# Substitutions in a minibinder against a YtkA-like domain

The target is a YtkA-like domain-containing protein from Alphaproteobacteria.

Target sequence: MELDLSTTRPSSFKKFIVSVNSSLTPIAINKIHSWEIRVKTPDGRPVNDATITIIGGMPMHQHGMPTAPRVTKNLGQGRYLLEGMKFSMTGWWELIVQIDAGSFQDNVTFNLMLR

Starting binder sequence: MEEEIVLLFRKLFRELREAFDRAEDRGASPEELRAIQRLYQKFLEAYFAFLAGSSVFDIDEEAINDFLKAFGGKFSDPNDFYDLYDRLRRLLSQ

Here is the predicted structure of the unmutated complex.
Amino acid sequence: MELDLSTTRPSSFKKFIVSVNSSLTPIAINKIHSWEIRVKTPDGRPVNDATITIIGGMPMHQHGMPTAPRVTKNLGQGRYLLEGMKFSMTGWWELIVQIDAGSFQDNVTFNLMLR
Amino acid sequence: MEEEIVLLFRKLFRELREAFDRAEDRGASPEELRAIQRLYQKFLEAYFAFLAGSSVFDIDEEAINDFLKAFGGKFSDPNDFYDLYDRLRRLLSQ
Repeated sequence: MELDLSTTRPSSFKKFIVSVNSSLTPIAINKIHSWEIRVKTPDGRPVNDATITIIGGMPMHQHGMPTAPRVTKNLGQGRYLLEGMKFSMTGWWELIVQIDAGSFQDNVTFNLMLR
Repeated sequence: MEEEIVLLFRKLFRELREAFDRAEDRGASPEELRAIQRLYQKFLEAYFAFLAGSSVFDIDEEAINDFLKAFGGKFSDPNDFYDLYDRLRRLLSQ
């Protein structure tokens, strides 16, 4: 099975372009850290009024994240600080990002392969 | 078993995204587009439960029937969607 490991992806209904960036490089297992999420429209305009929720898990193990990461700050210019990221195992993780920007609602999945 | 569940969800999400794209391209009403998105969200919530180790699968059959009545001809075969849904429901209830 081929996984798309891109960190910038269009959302499922193509309403947004979403990027993620980890503050921890490389990501260490069991180390709490933060991510930055950027949300833009397809034509490049930042989305500043989004409510963002995040679910992470390992589909092959039915394991969720050991923490409940949350957006804690709106950084402006479509950027959001996501705190409380932590991964408990090596392997394939999905991060499902849900985006509600009022008139548009969408979602996007990012894949991580942690070693 | 978990791999089959993941693949079925992925196929269901793909079918719903494609139905949305076709409906949008044909100028479907906002109400019709929201019906597809609402059903997608129900399956996404079921997937969230699955990732957390739960077997709860509570999708309103009326919502599925309304979707298929409005958009069934936009799938290659509407029975394929029911087959996917039924297989997924059975696997999650085990």

All structures and binding changes described here come from a computational model, not from measurement.

## 1. Q41T

The binder with Q41T is expected to bind less avidly than the incumbent, the best design so far, which here is the starting sequence. Binder Q41, on helix 2, hydrogen-bonds to target Q98. Threonine makes no lasting contact, probably because it is too short to reach. Binder V6 also loses its contact with target M60.

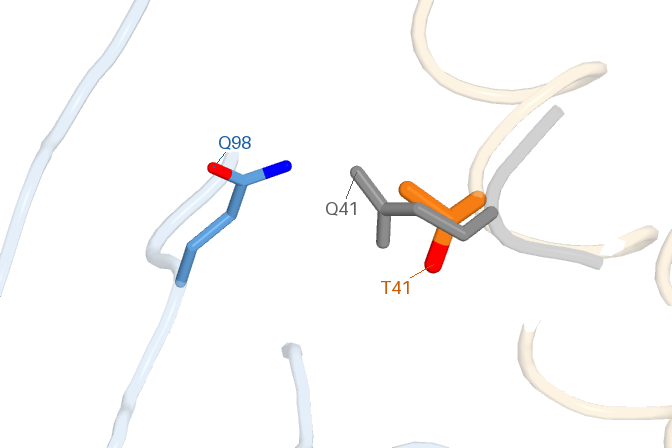
Q41T beside target Q98, with the old side chain in gray, the new one in orange and the target in blue. The close-ups each come from a single predicted structure, whose polar contacts are dashed; the text counts only contacts that most of the models share.

## 2. Y40F+L51N

The Y40F+L51N mutant is predicted to bind less tightly than the incumbent. Both positions lie on helix 2. Binder F40 lacks tyrosine's hydrogen bond to target S12, but still rests on F13 and also meets N107. Binder N51 trades leucine's packing against target P59 for a backbone hydrogen bond with H63. This mutant alone cannot show which exchange is costly.

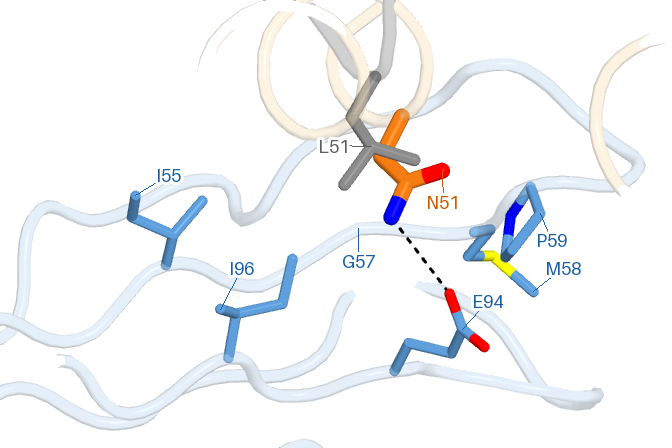
L51N with target I55, G57, M58, P59, E94 and I96.

## 3. Y47L

Versus the incumbent, Y47L is predicted to be a much weaker binder. On helix 2, binder Y47 hydrogen-bonds to target E94 and lies against E94 and I96. Leucine keeps none of this, and its lack of a polar group for the carboxylate plausibly explains the drop. Elsewhere, binder F48 shifts from target Q98 to G56, binder V6 leaves target M60, and binder D21 loses its salt bridge to target K14.

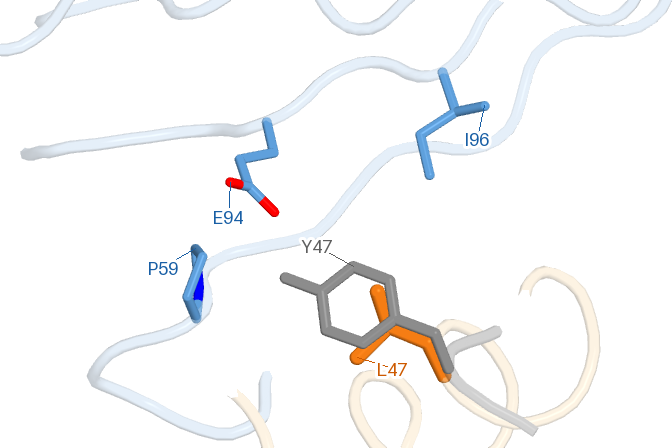
Y47L with target P59, E94 and I96.

## 4. D21N+Y40K

Predicted affinity following D21N+Y40K falls far below the incumbent's. The model cannot place this mutant reliably, so there are no new contacts to read. D21N, on helix 1, removes the charge that pairs with target K14, while Y40K puts a charged chain where a ring lay against target F13. Either or both could be responsible.

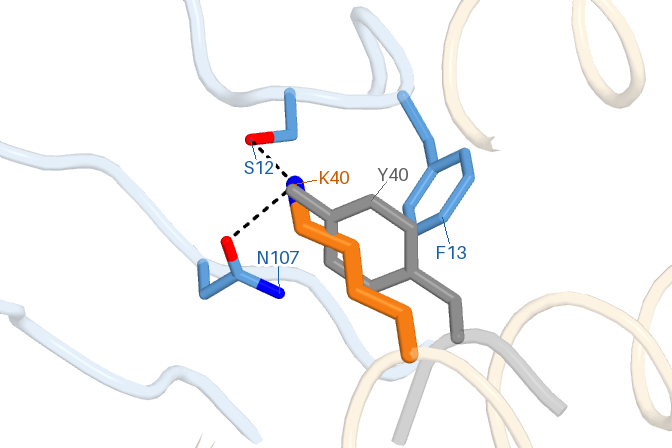
Y40K with target S12, F13 and N107.

## 5. Q37Y

Where Q37Y is made, the binder's computed affinity slips. Binder Q37, on helix 2, rests against target F13. Tyrosine keeps that contact and reaches target Q105, and binder R17 now touches F13 too. However, the salt bridge from binder D21 to target K14 disappears. The bulky ring may disturb the local fit, so that added contacts bring no net benefit.

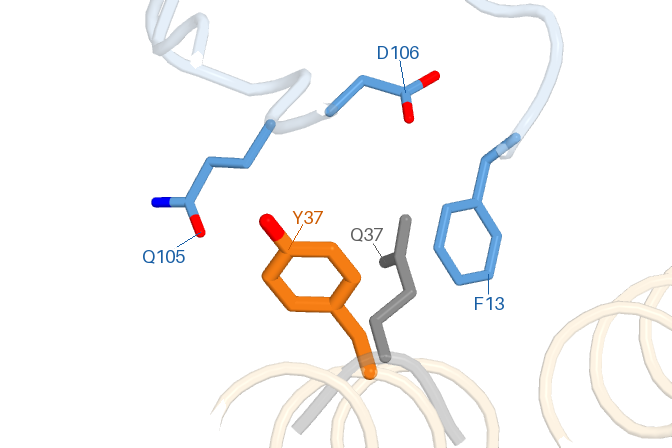
Q37Y with target F13, Q105 and D106.

## 6. E24H

The binder with E24H is expected to bind less avidly than the incumbent. Binder E24, on helix 1, forms a salt bridge with target K15, whereas histidine finds no stable partner. Histidine cannot supply glutamate's negative charge, and with no other contact changing, the lost ion pair is the simplest explanation.

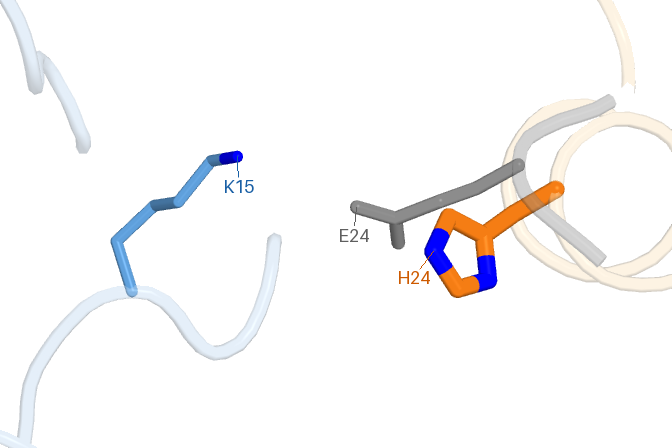
E24H with target K15.

## 7. Y40F

The Y40F mutant is predicted to bind about as tightly as the incumbent, which stays in place after a tie. Removing the hydroxyl ends the hydrogen bond to target S12, but the ring lies against both S12 and F13. The ring therefore seems to matter more than the bond. This also points to L51N as the likely liability in mutant 2.

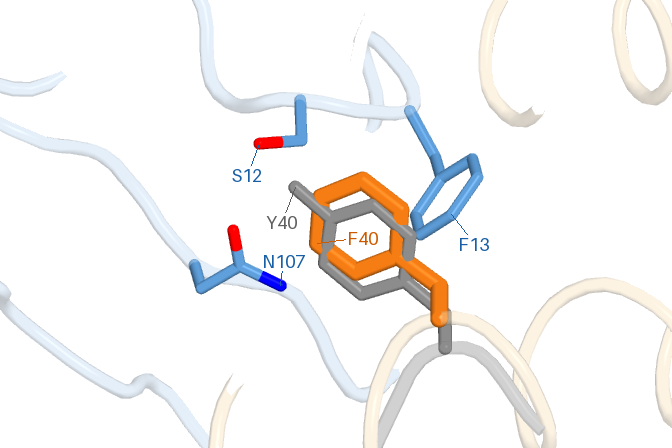
Y40F with target S12, F13 and N107.

## 8. Q37V

Versus the incumbent, Q37V is modelled as the weaker binder. Valine still touches target F13 and adds F104, and binder F50 gains a backbone hydrogen bond to target Q62. Against that, binder V6 and F48 lose their contacts with target M60 and Q98, respectively. As with tyrosine here, a new local contact comes with losses elsewhere, suggesting a shift in how the helices sit.

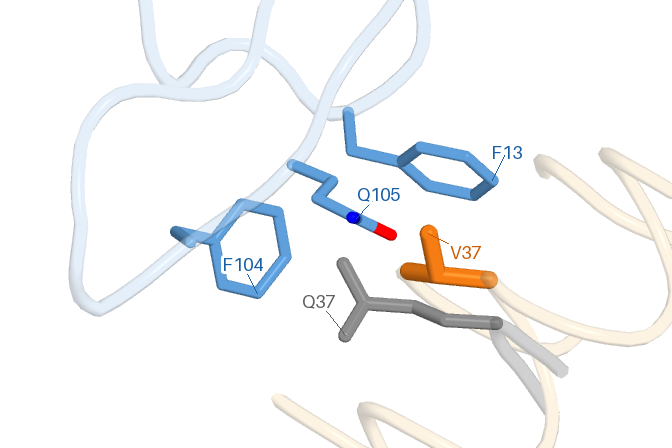
Q37V with target F13, F104 and Q105.

## 9. F50S

Following F50S, predicted affinity stays near the incumbent's, and the substitution is not kept. Binder F50, on helix 2, leans on target Q62, which serine only grazes. Binder M1 gains a backbone hydrogen bond with target P59, while binder E2 leaves target Q62 and binder R10 loses both its packing on target W92 and its salt bridge to E94. The ring appears dispensable, though the new bond may offset some losses.

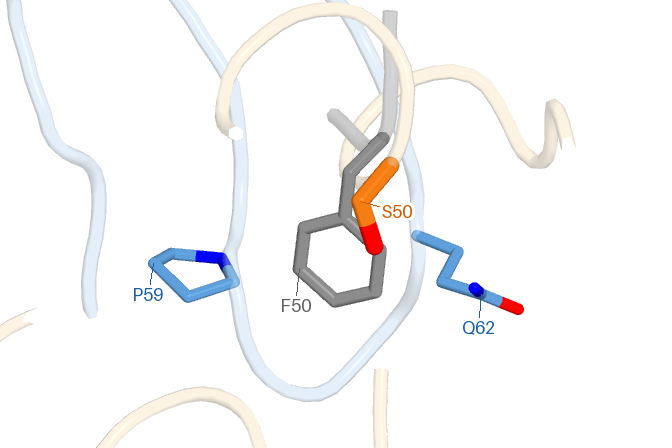
F50S with target P59 and Q62.

## 10. E2N

With E2N, the binder's predicted affinity climbs, and this mutant becomes the incumbent. At the start of helix 1, binder E2 simply rests against target Q62. Asparagine keeps that contact and adds a hydrogen bond to the backbone of target M60. Unlike a carboxylate, its amide can donate hydrogen bonds as well as accept them, which may suit this loop. Binder F50 also gains a backbone hydrogen bond to target Q62.

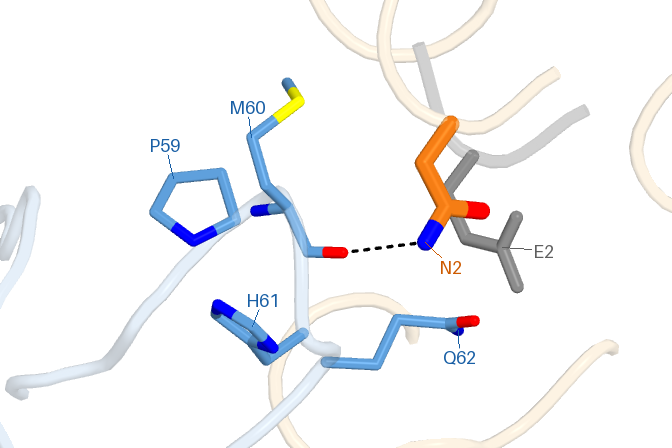
E2N with target P59, M60, H61 and Q62.

## 11. F20Y

The binder with F20Y is expected to bind about as avidly as the incumbent, so F20 stays. On helix 1, either ring lies against target F13. Tyrosine adds a hydrogen bond to target K15, and binder N2 gains one to target Q62. Such bonds may earn little because they replace similar ones to water.

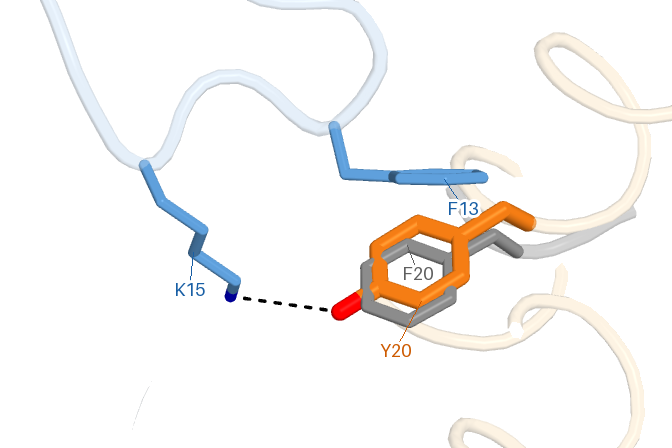
F20Y with target F13 and K15.

## 12. F20N+Q37M

The F20N+Q37M mutant is predicted to bind about as tightly as the incumbent and is not carried forward. Both binder positions touch target F13 before and after. Methionine is unbranched and flexible, with a reach like glutamine's, so it may fit where tyrosine and valine do not. Position 20 may not need a ring, although one substitution could be masking the other.

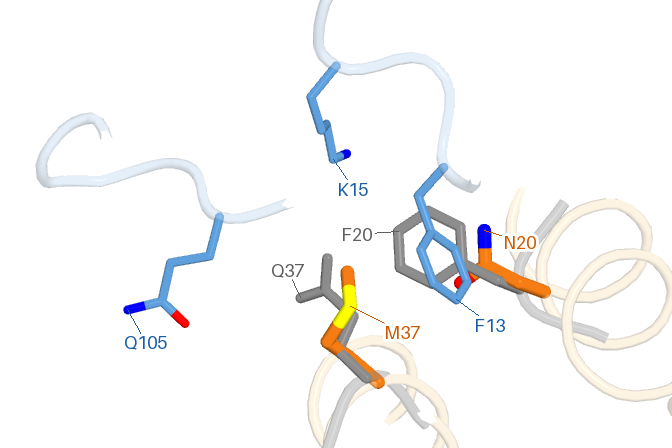
F20N+Q37M with target F13, K15 and Q105.

## 13. R10V+L51H

Versus the incumbent, R10V+L51H is computed to be a far weaker binder. Binder R10, on helix 1, only brushes the target in the incumbent, at W92 and E94 among others, and valine makes no lasting contact. Binder H51 still touches target P59, adds G57 and hydrogen-bonds to E94, but lacks leucine's backbone bond with H63. Binder N2 also loses its bond to target M60. A loosened hold on this stretch of target backbone could explain the drop, but neither substitution can be singled out.

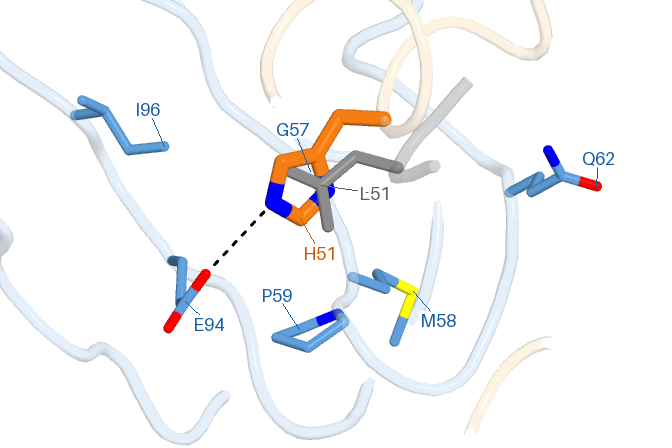
L51H with target G57, M58, P59, Q62, E94 and I96.

## 14. Y47K

Predicted affinity increases following Y47K, which joins E2N in the incumbent. Lysine replaces tyrosine's hydrogen bond to target E94 with a salt bridge and gives up the ring's packing on E94 and I96. Nearby, binder F50 now reaches target P59, and binder L51 reaches target G57. Read alongside Y47L, this suggests that position 47 chiefly needs to offer E94 a polar partner, preferably a positive one.

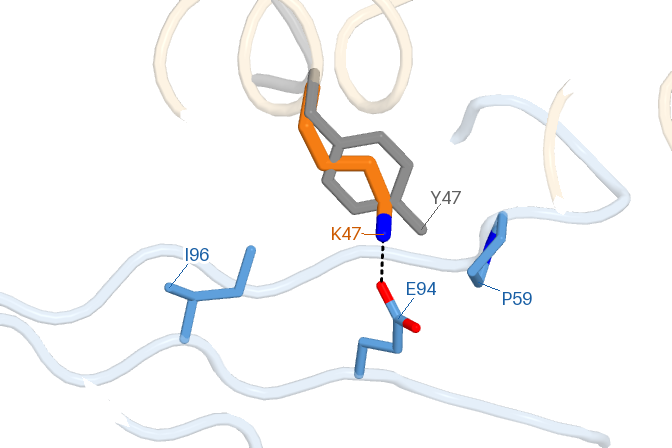
Y47K with target P59, E94 and I96.

## 15. E32A

Where E32A is made, modelled affinity drops below the incumbent's. Neither glutamate nor alanine at this helix 2 position holds any contact with the target, so the contacts do not explain the result.

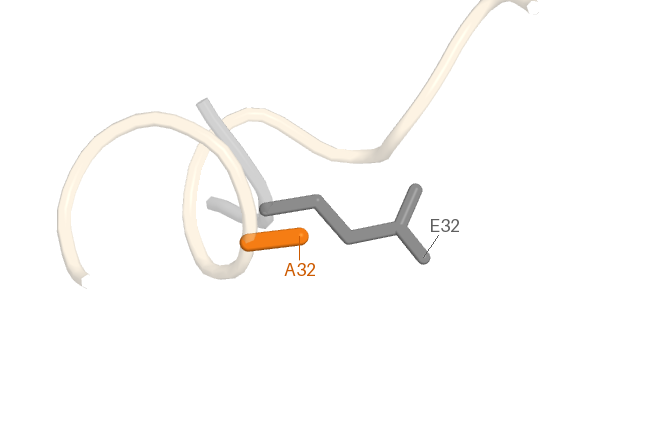
E32A, with no target residue near enough to be drawn.

## 16. F20Y+F48K

The binder with F20Y+F48K is expected to bind more avidly than the incumbent and replaces it, carrying both substitutions forward. Binder Y20 again rests on target F13 and hydrogen-bonds to K15. On helix 2, binder K48 keeps phenylalanine's packing against target I55, I96 and Q98 and adds a hydrogen bond to Q98. Binder L51 also reaches target I96.

Lysine has a hydrocarbon stem and a polar tip, which may suit a patch of two isoleucines beside an amide. Since F20Y alone is neutral, F48K is the likelier source of the gain, although that comparison comes from an earlier incumbent.

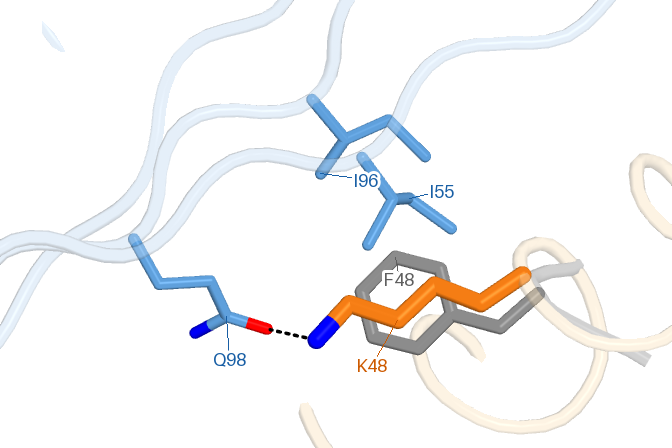
F48K with target I55, I96 and Q98.

## 17. Y40S+L51F

The Y40S+L51F mutant is predicted to bind less tightly than the incumbent. Binder S40 still touches target F13 but loses both the packing and the hydrogen bond with S12. Binder F51 keeps leucine's contacts and adds target G56 and E94, while neighbouring binder F50 loses target P59. Serine may be too small, or phenylalanine may crowd its neighbour, and the two effects cannot be separated.

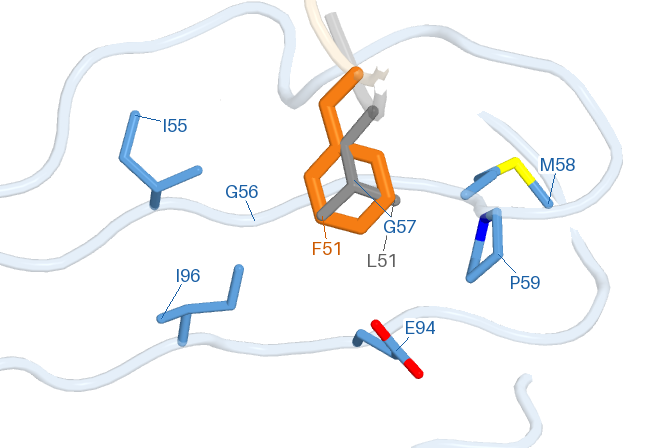
L51F with target I55, G56, G57, M58, P59, E94 and I96.

## 18. F50W

Versus the incumbent, F50W is predicted to be an about equally good binder and is not kept. Tryptophan preserves the packing on target P59 and Q62 and the backbone hydrogen bond to Q62. Binder N2 gains a bond to the backbone of target P59, while binder V6 leaves P59 and binder L51 loses its backbone bond with target G64. Together with F50S, this suggests that size matters little at position 50.

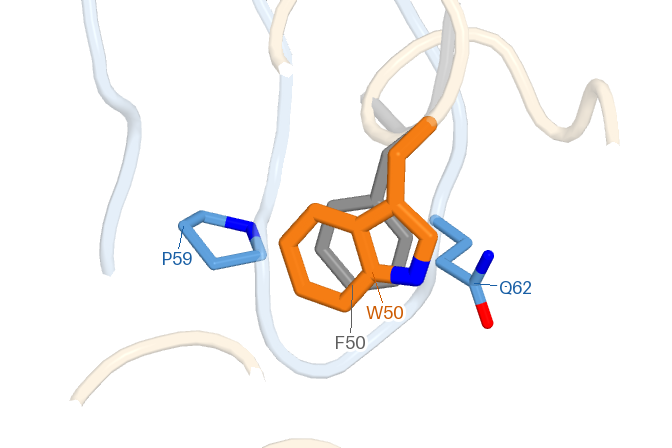
F50W with target P59 and Q62.

## The final design

The best design overall is mutant 16, which carries E2N+F20Y+Y47K+F48K. It is predicted to bind far better than the starting design, and its interface is modelled with confidence.

Final binder sequence: MNEEIVLLFRKLFRELREAYDRAEDRGASPEELRAIQRLYQKFLEAKKAFLAGSSVFDIDEEAINDFLKAFGGKFSDPNDFYDLYDRLRRLLSQ

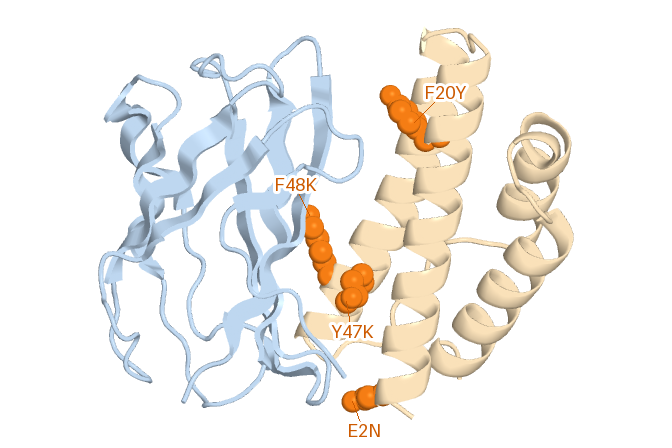
The final complex, with the target in pale blue, the binder in pale orange and the side chains of E2N+F20Y+Y47K+F48K as orange spheres.

## What this target wants from a binder

Across the target's strands, the predictions favor long side chains with polar tips on binder helix 2: lysine at 47 for target E94, glutamine at 41 for target Q98, and probably lysine at 48 to cover target I55 and I96 while bonding to Q98. Shortening position 41 to threonine is disfavored, and leucine at 47 strongly so. Binder L44 packs against target I96 and N107 but is untested.

Along target G57 to G64, the predictions favor asparagine at binder position 2, bonding to the target's M60 backbone, and leucine at 51, which packs on target P59 while its backbone pairs with H63 and G64. Every mutant replacing L51 fares worse, though each has a second substitution. Binder position 50 tolerates both small and large side chains.

At the target's S12 to K15 loop, the predictions favor an aromatic ring at binder position 40 and glutamate at 24 for target K15. Aspartate at 21, which pairs with target K14, is probably worth keeping too. Binder position 20 seems permissive, whereas 37 does best with glutamine or perhaps methionine, and worse with tyrosine or valine. Away from the contacts, the predictions also favor keeping binder E32 over alanine. Overall, they reward a suitable partner for each polar or charged target group more reliably than they reward added bulk.